The target is a CRM domain-containing protein from the Asgard group: MSKKLKKRLEKQLAQKWHEKADVNIGKKGISAGVVGEIDRRLEEQALIKIKFLQNFLTEDFSQAIQQLVKKTNSQLVEKRGKTVILYRAKQQQERAKSF

The starting nanobody, numbered sequentially rather than by an antibody scheme: EVKLVESGGGLVQPGGSLRLSCAASGSIPGFLGVGWYRQTPGKQRDLVADIIFMDEISYGDSVKGRFTISRDNTKNTVYLQMNSLKPEDTAVYYCYGLRTLSVPYWGQGTQVTVSS

Predicted starting complex, target first:
């Protein structure tokens, strides 16, 4: 019944999982520079994939994700190991002005 | 708590137009996908139109060219413009959304009746 919308979302997420991560987070952590890059990428493509590299040190990965979501004003869509997909709707006024 | 509320249904003659609205009591930008489904008695709900990830729109085959889905993020509202209405468009129209892949939200529905 309502499965068509879910299947379209799942298809786009599957495509995103096959792509390379848009942003890597390593030893610098969730710095202002990383947050700025993620913000820019979210304005460009709304749906981005982020990989936490092996040299990213944390004892609470869930808390790190919550911090990232809060700082980027985004939403966690899916998580697989140390890789997450974030979503944030594009702002229509900014998109229109870039034409 | 997020609720989806439909409005704009009613009785219209064939060839007429109606505009449905779906307002969220919470934030619509938090939905991964939103859209419209319709149901006639004894049948499953069928896709009418949807928008996913703000960029991609899909329509059911029977409404292409006649119906247009749109959204206004500043009003937390999704619209369905229905033109060239036919008796077979008679149905209950439901707003539908996914905030996560696991948690569906449905409105209560609005009746659209196309009859002479």
């Amino acid at each position: 019944m309502s499965k068509k919308l879910k299947k379209r979302l799942e298809k786009q997420l599957a495509q995103k999982w096959h792509e390379k991560a848009d942003v890597n987070i390593g030893k610098k952590g969730i710095s202002a520079g990383v947050v700025g890059e993620i913000d820019r990428r979210l304005e460009e493509q709304a749906l981005i994939k982020i990989k936490f590299l092996q040299n990213f040190l944390t004892e609470d990965f869930s808390q790190a994700i919550q911090q990232l979501v809060k700082k980027t004003n985004s939403q966690l869509v899916e998580k697989r190991g140390k890789t997450v997909i974030l979503y944030r709707a594009k702002q229509q006024q900014e998109r229109a002005k870039s034409f | 708590e997020v609720k989806l509320v439909e409005s704009g249904g009613g009785l219209v003659q064939p060839g007429g137009s109606l505009r449905l609205s779906c307002a969220a009591s919470g934030s619509i930008p938090g939905f991964l996908g939103v859209g419209w489904y319709r149901q006639t008695p004894g049948k499953q709900r069928d896709l009418v139109a949807d928008i996913i990830f703000m960029d991609e729109i899909s329509y059911g085959d029977s409404v292409k060219g006649r119906f247009t889905i749109s959204r206004d993020n500043t009003k937390n509202t999704v619209y369905l413009q229905m033109n060239s209405l036919k008796p077979e468009d008679t149905a209950v129209y439901y707003c539908y959304g996914l905030r996560t892949l696991s948690v569906p939200y449905w409105g209560q529905g609005t009746q659209v009746t196309v009859s002479s």

All structures here came from a model, and every effect on binding was computed from them rather than measured.

## Variant 1: Phe53Trp and Leu101Asn

Phe53Trp in CDR2 and Leu101Asn in CDR3 were together predicted to destabilize the complex. In the starting design, Phe53 lay against the target's Leu9, Gln12, Leu13, Leu47 and Tyr87, and Leu101 shared the same Leu9 and Leu13. The variant could not be placed reliably. A larger ring may have crowded this mostly hydrophobic patch, or a polar amide may have covered it poorly. The starting design remained the current lead.

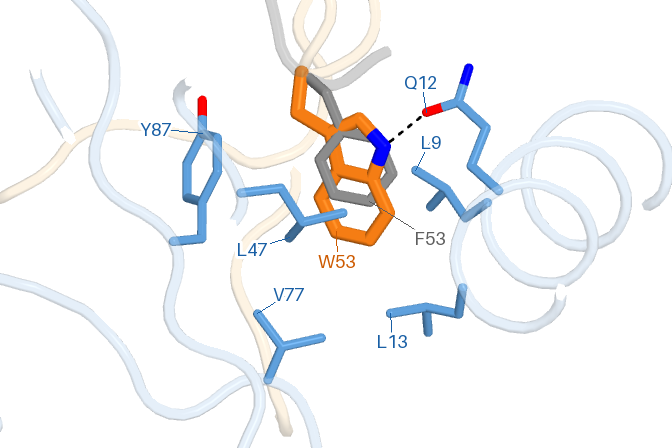
Phe53Trp beside target Leu9, Leu13, Leu47 and Tyr87, with the old side chain in gray, the new one in orange and target residues in blue. Dashes in these pictures mark polar contacts in a single prediction; the discussion ignores those that don't recur across predictions.

## Variant 2: Phe53Trp and Tyr96Asp

Pairing Phe53Trp with Tyr96Asp in CDR3 scored below the current lead. Tyr96 had rested on the target's Ser2 and Leu5, and a short, charged aspartate is an unlikely partner for leucine. The binding position was again uncertain, and the variant was dropped. Tryptophan was common to both variants, but was never tested alone.

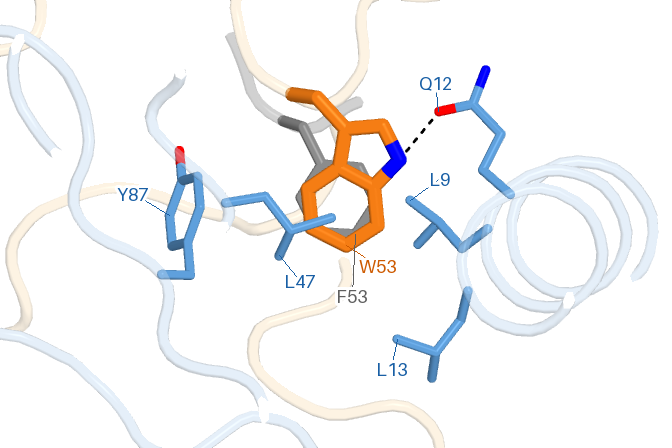
Phe53Trp with target Leu9, Gln12, Leu13, Leu47 and Tyr87.

## Variant 3: Gly33Lys and Asp50Gly

With Gly33Lys in CDR1 and Asp50Gly in CDR2, computed binding went down sharply. Gly33 had only grazed the target's Leu5 and Leu9, while Asp50 had touched Leu5 and formed a salt bridge with its Arg8. No dependable arrangement emerged. Removing an acid and adding a long cation probably suited this lysine- and arginine-rich helix badly, and neither change was kept.

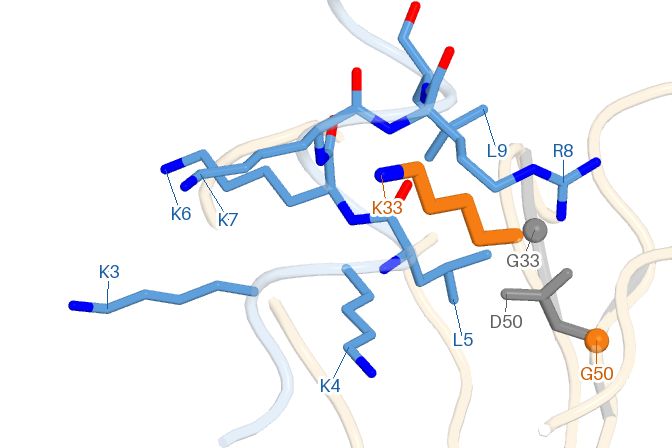
Gly33Lys and Asp50Gly, laid onto the earlier design's pose, with target Lys3 through Leu9.

## Variant 4: Pro29Arg and Gly33Ala

The CDR1 substitutions Pro29Arg and Gly33Ala were predicted to boost binding greatly. Pro29 had merely brushed the target's Tyr87 and Ala89. Arg29 formed a salt bridge with target Glu43 and lay along Arg88, Ala89 and Gln91, despite the like charge of Arg88. It also hydrogen-bonded to the Ala89 backbone, partly through its own backbone NH, which proline lacks. Ala33 set a methyl group against target Leu5.

The nanobody shifted: its Leu98 reached target Met1, while its Leu32 left Leu9 and its Asp50 and Ile52 left Leu5. Arginine's contacts suggested a major role, though alanine may have contributed. This variant became the current lead.

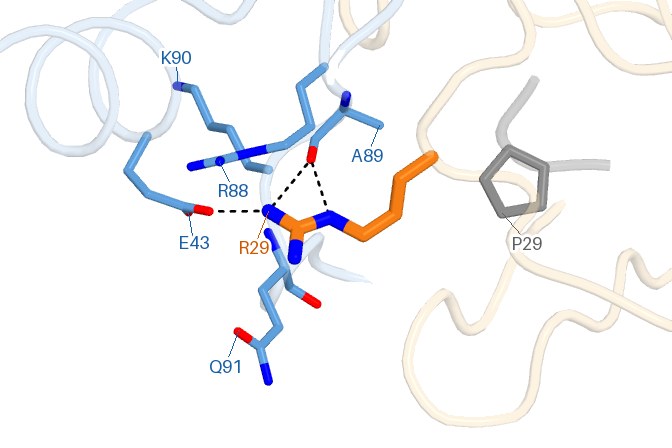
Pro29Arg with target Glu43, Arg88, Ala89 and Gln91.

## Variant 5: Asp55Gly and Thr100Val

Predicted affinity was lower with Asp55Gly in CDR2 and Thr100Val in CDR3. Position 55 had no lasting contact with the target either way, and valine, like threonine, only skimmed target Gln75. The contacts did not explain the loss, although glycine could have loosened its loop. The pair was discarded.

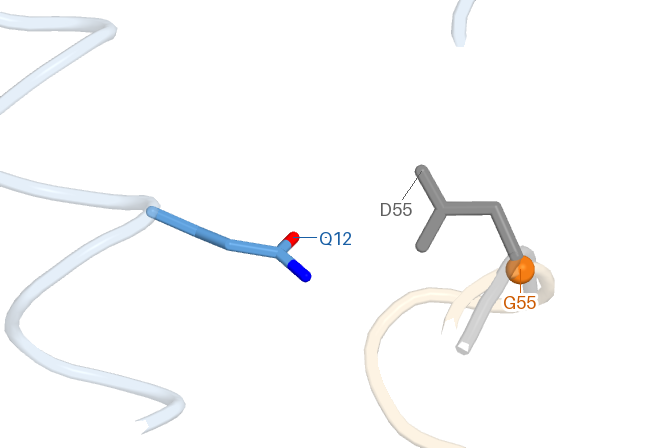
Asp55Gly near target Gln12.

## Variant 6: Ser58Asn and Ser102Phe

Ser58Asn in CDR2 with Ser102Phe in CDR3 scored about level with the current lead. Asn58 leaned on the target's Arg8, which serine had hardly reached, and position 102 stayed clear of the target. A little extra contact with a flexible, charged side chain apparently offered little, and the lead stayed.

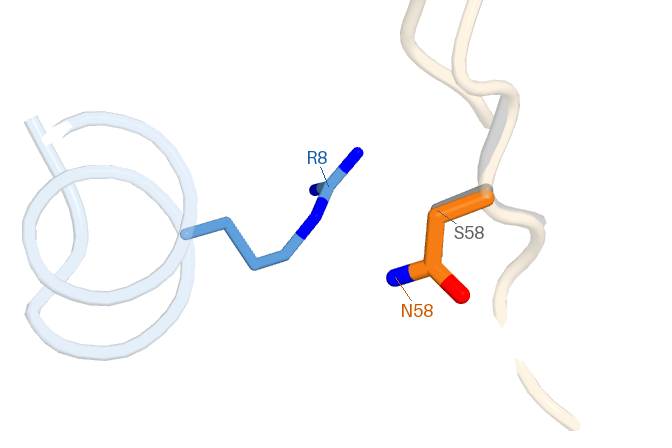
Ser58Asn beside target Arg8.

## Variant 7: Gly30Tyr

Gly30Tyr in CDR1 left computed binding essentially unchanged. Glycine had made only glancing contact with the target's Gln75 and Tyr87. Tyrosine covered target Asn73, Ser74 and Gln75 and hydrogen-bonded to that asparagine. Stripping water from these polar groups may have cost as much as the new contacts returned. It was not adopted.

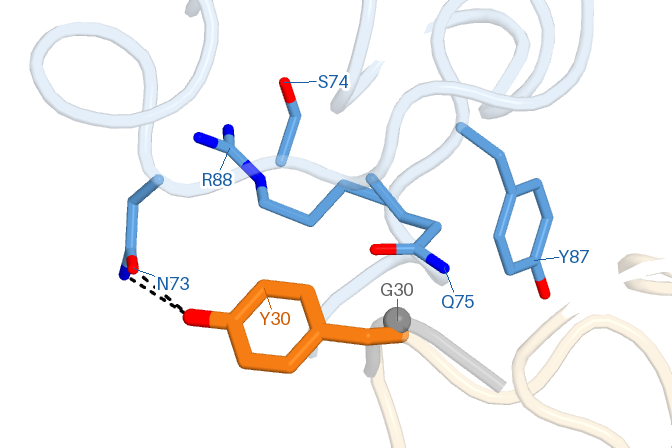
Gly30Tyr with target Asn73, Ser74, Gln75 and Tyr87.

## Variant 8: Gly30Ile and Pro104Thr

Gly30Ile, combined with Pro104Thr in CDR3, was predicted to stabilize the complex. Ile30 settled against the target's Ser74 and Gln75, while position 104 made no regular contact before or after. A compact, branched side chain may have steadied CDR1 with no polar group to bury, but an indirect effect of Thr104 could not be excluded. Both entered the current lead.

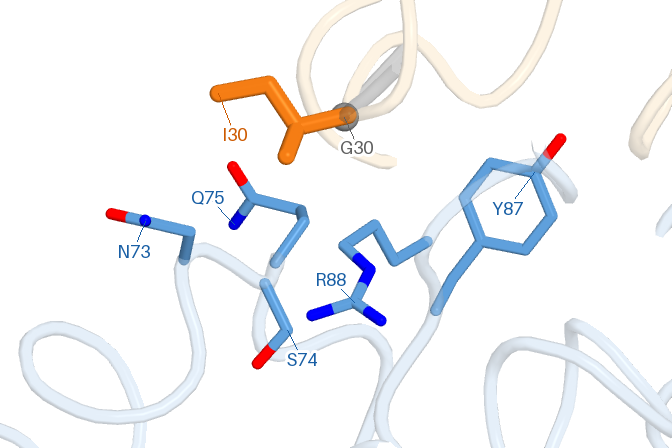
Gly30Ile with target Asn73, Ser74, Gln75 and Tyr87.

## Variant 9: Arg29Ser and Glu56Asn

Arg29Ser, together with Glu56Asn in CDR2, scored far below the current lead. Serine lost the salt bridge to target Glu43 and the hydrogen bonds to Ala89 and Gln91. Asn56 still hydrogen-bonded to target Gln12 but gave up glutamate's salt bridge to Arg8. New backbone hydrogen bonds from the nanobody's Ile30 and Phe31 evidently did not compensate for losing charge pairs on both sides of the site, and the lead was retained.

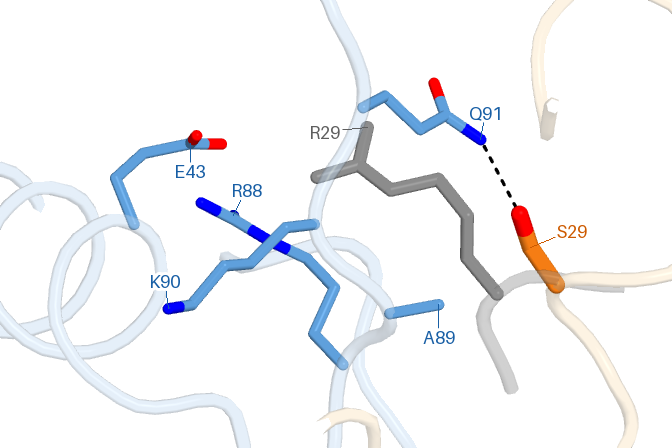
Arg29Ser with target Glu43, Arg88, Ala89 and Gln91.

## Variant 10: Phe31Tyr

Predicted affinity was about the same with Phe31Tyr in CDR1. Either ring only just reached the target's Tyr87, and the added hydroxyl found no partner there. Phenylalanine stayed.

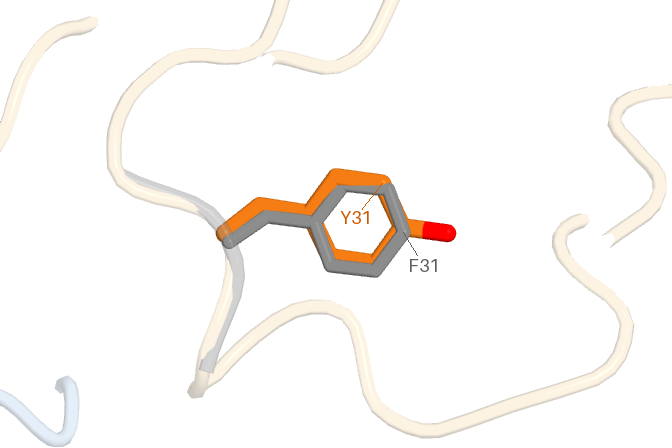
Phe31Tyr, with no target residue near enough to be drawn.

## Variant 11: Tyr96Val and Leu101Ile

The CDR3 pair Tyr96Val and Leu101Ile was predicted to diminish binding. Valine no longer reached the target's Leu5, and isoleucine kept leucine's contact with target Leu13 but lost Glu78. The nanobody's Ile52 moved onto Leu5, seemingly without making up the difference. Reach appeared to matter as well as hydrophobicity, and neither substitution was carried forward.

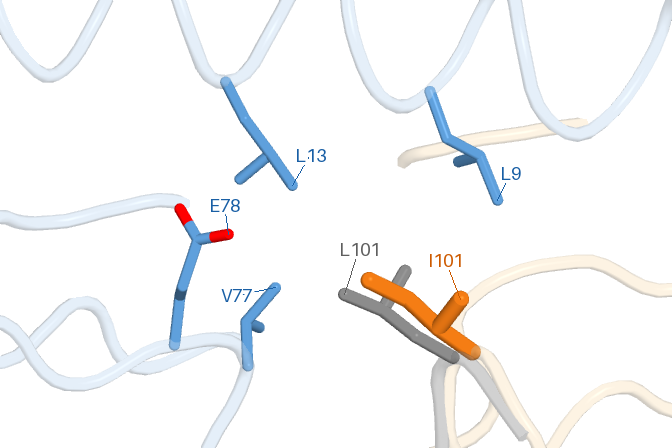
Leu101Ile with target Leu9, Leu13, Val77 and Glu78.

## Variant 12: Arg99Asn and Leu101Gly

Computed binding went down steeply with Arg99Asn and Leu101Gly, both in CDR3. Arg99 had hydrogen-bonded to the target's Gln75, and Leu101 had covered its Leu13 and Glu78; neither shorter replacement held on. CDR1 was disturbed too, with Arg29 losing its backbone-to-backbone bond to target Ala89 and Leu32 leaving Val77. CDR3 may therefore have helped position the other loops. The lead was unchanged.

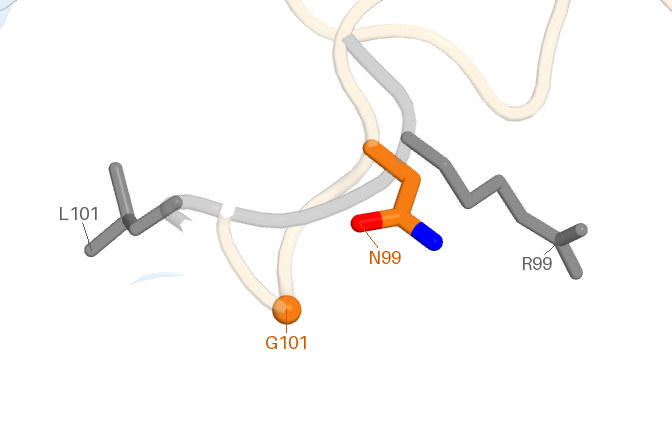
Arg99Asn and Leu101Gly, with the old binder laid onto the new pose and no target residue within drawing range.

## Variant 13: Met54Thr

Met54Thr in CDR2 was predicted to destabilize the complex severely. Met54 had stretched across the target's Ala89 and Lys90 and made a backbone hydrogen bond with Tyr87. Threonine instead sat against target Gln12, while the nanobody's Phe53 lost Leu13 and its Glu56 lost the hydrogen bond to Gln12. The short, branched residue probably reseated the loop, disrupting its neighbors. Methionine was kept.

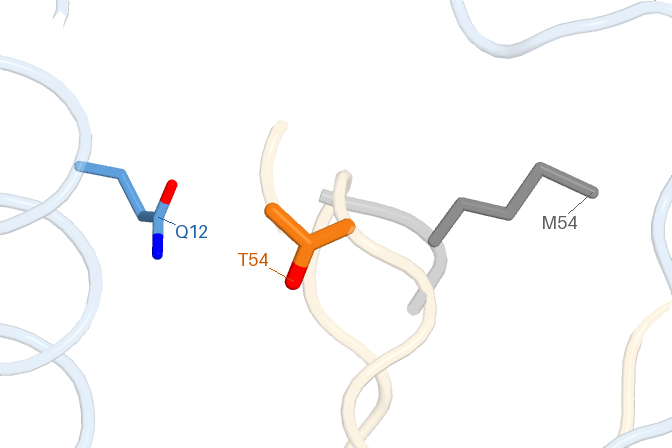
Met54Thr near target Gln12, with the old binder laid onto the new pose.

## Variant 14: Arg29Thr and Ile52Met

Predicted affinity was much lower with Arg29Thr and the CDR2 substitution Ile52Met. Ile52 had fitted against the target's Arg8 and Leu9, but the model could not settle on a placement for this variant. Threonine has neither the length nor the charge to pair with target Glu43, a plausible cause, while methionine's share was unknown. Both were set aside.

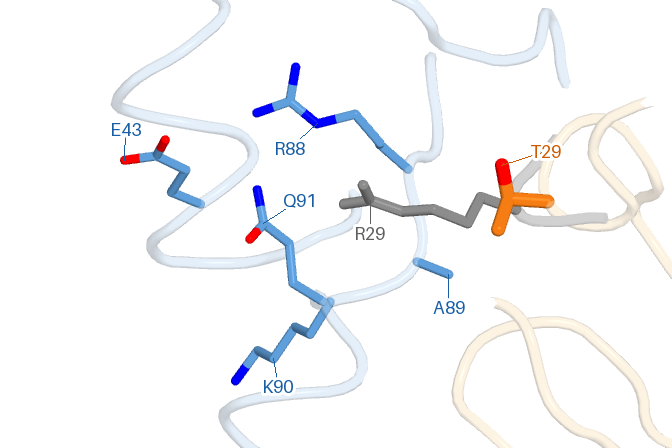
Arg29Thr with target Glu43, Arg88, Ala89 and Gln91.

## Variant 15: Phe53Met

Phe53Met scored above the current lead. Methionine preserved the ring's contacts with the target's Leu9, Leu13, Leu47 and Tyr87, added Val77, and engaged Gln12 through a backbone hydrogen bond. The nanobody's Leu101 slipped off target Glu78. A flexible hydrophobic chain probably followed this patch more closely than a rigid ring, consistent with the earlier tryptophan variants. This became the current lead.

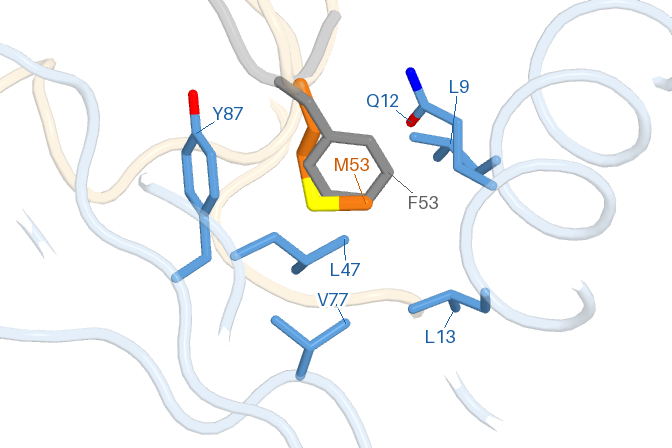
Phe53Met with target Leu9, Gln12, Leu13, Leu47, Val77 and Tyr87.

## Variant 16: Leu32Pro and Ile52Leu

With Leu32Pro in CDR1 and Ile52Leu, computed binding went down. Leu32 had covered the target's Val77 and Tyr87, whereas proline touched Gln75 instead. Leu52 kept target Arg8 and Leu9 but traded Gln12 for Leu5. The nanobody's Ala33, Met53 and Leu101 also lost leucine partners, suggesting a looser hydrophobic center. The pair was not kept.

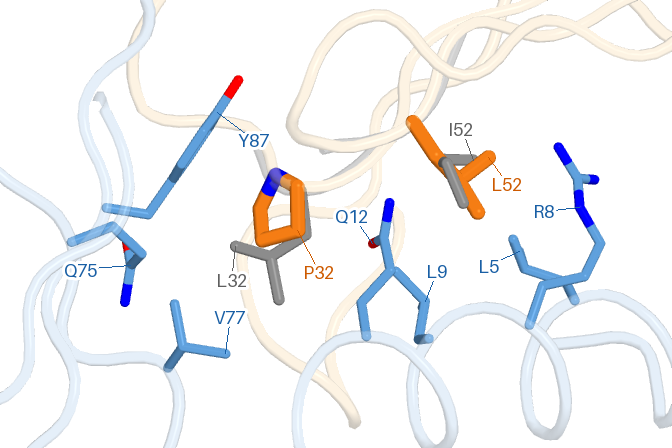
Leu32Pro and Ile52Leu with target Leu5, Arg8, Leu9, Gln75, Val77 and Tyr87.

## Variant 17: Arg29Asp

Arg29Asp was predicted to diminish binding. Aspartate retained the backbone-to-backbone bond with target Ala89 and a hydrogen bond to Gln91, but lost the Glu43 salt bridge and the contact with Arg88. The nanobody's framework Asn73 also released the backbone of target Lys90. As a lone substitution, this showed that arginine's side chain mattered, presumably through its reach and charge, and Arg29 stayed.

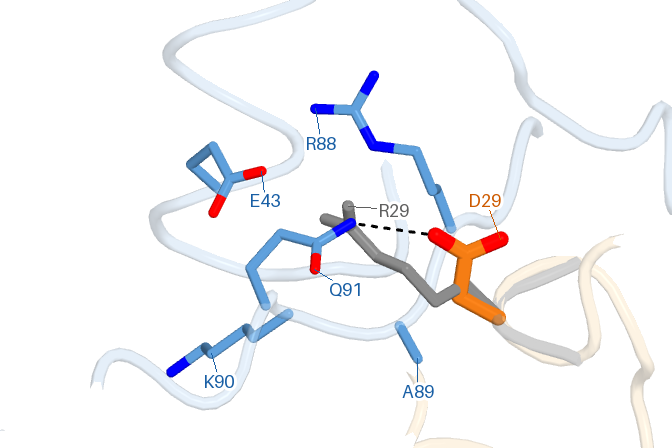
Arg29Asp with target Glu43, Arg88, Ala89 and Gln91.

## Variant 18: Arg29Pro and Tyr96Phe

The combination of Arg29Pro and Tyr96Phe scored far below the current lead. Proline lost all of arginine's stable contacts, including the backbone bond that aspartate had preserved. Phe96 still rested on the target's Leu5 and added Met1, so position 29 was the likelier cause. The nanobody's Leu32, Arg99 and Leu101 lost contacts too, and the variant was dropped.

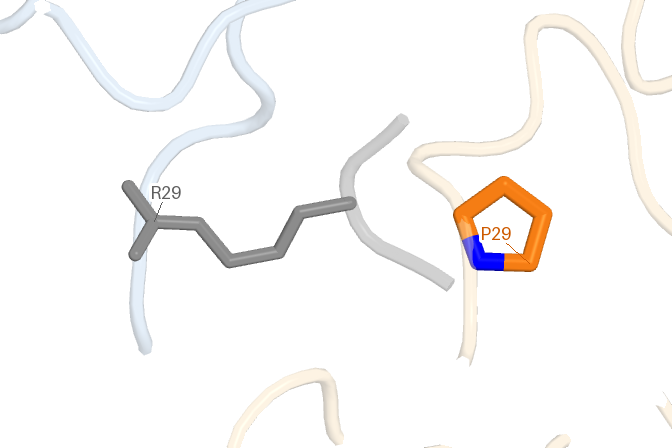
Arg29Pro, with the old binder laid onto the new pose and no target residue close enough to appear.

## Variant 19: Asp55Gln and Tyr96Trp

Asp55Gln with Tyr96Trp made no appreciable difference to predicted affinity. Gln55 came into faint contact with the target's Gln93 and Glu94, which aspartate had not reached. Trp96 lay on target Leu5 as tyrosine had, although the nanobody's Ala33 lost that contact. Another aromatic ring thus seemed tolerated, but the lead stayed.

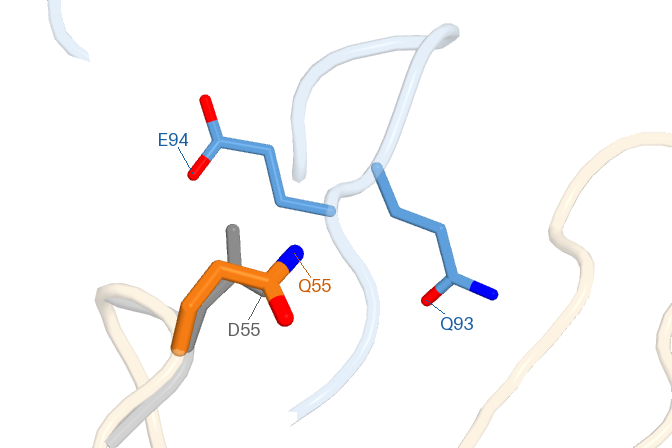
Asp55Gln near target Gln93 and Glu94.

## What the target favored

The best design was variant 15, carrying Pro29Arg, Gly30Ile, Gly33Ala, Phe53Met and Pro104Thr. It scored far above the start, with a confidently modelled interface.

Its sequence: EVKLVESGGGLVQPGGSLRLSCAASGSIRIFLAVGWYRQTPGKQRDLVADIIMMDEISYGDSVKGRFTISRDNTKNTVYLQMNSLKPEDTAVYYCYGLRTLSVTYWGQGTQVTVSS

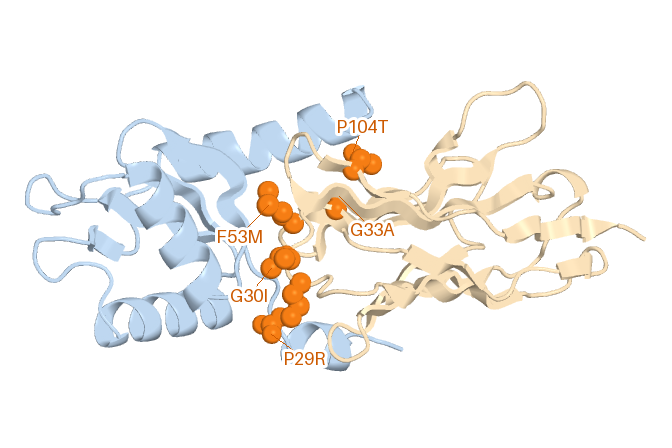
The final complex, with the target in pale blue, the nanobody in pale orange and side chains that differ from the start as orange spheres.

The predictions favored a hydrophobic center held by polar anchors. Flexible Met53 covered the target's Leu9, Leu13, Leu47, Val77 and Tyr87, flanked by the nanobody's Leu32, Ile52 and Leu101. Small Ala33 and an aromatic residue at 96 met target Leu5. At the edges, the clearest preference was arginine at 29, reaching target Glu43 and the Ala89 backbone. Methionine was strongly preferred to threonine at 54, although its contacts were not steady in the final model. On evidence from paired substitutions, the predictions also favored acids at 50 and 56 facing target Arg8, Arg99 near target Gln75, and isoleucine at 30.

They argued against shortening or reversing the charge of residue 29 and, less certainly, against tryptophan at 53, lysine at 33, proline at 32, and small or charged replacements at 96 and 101. Extra contact at the rim, as with Tyr30 or Asn58, brought no clear computed gain.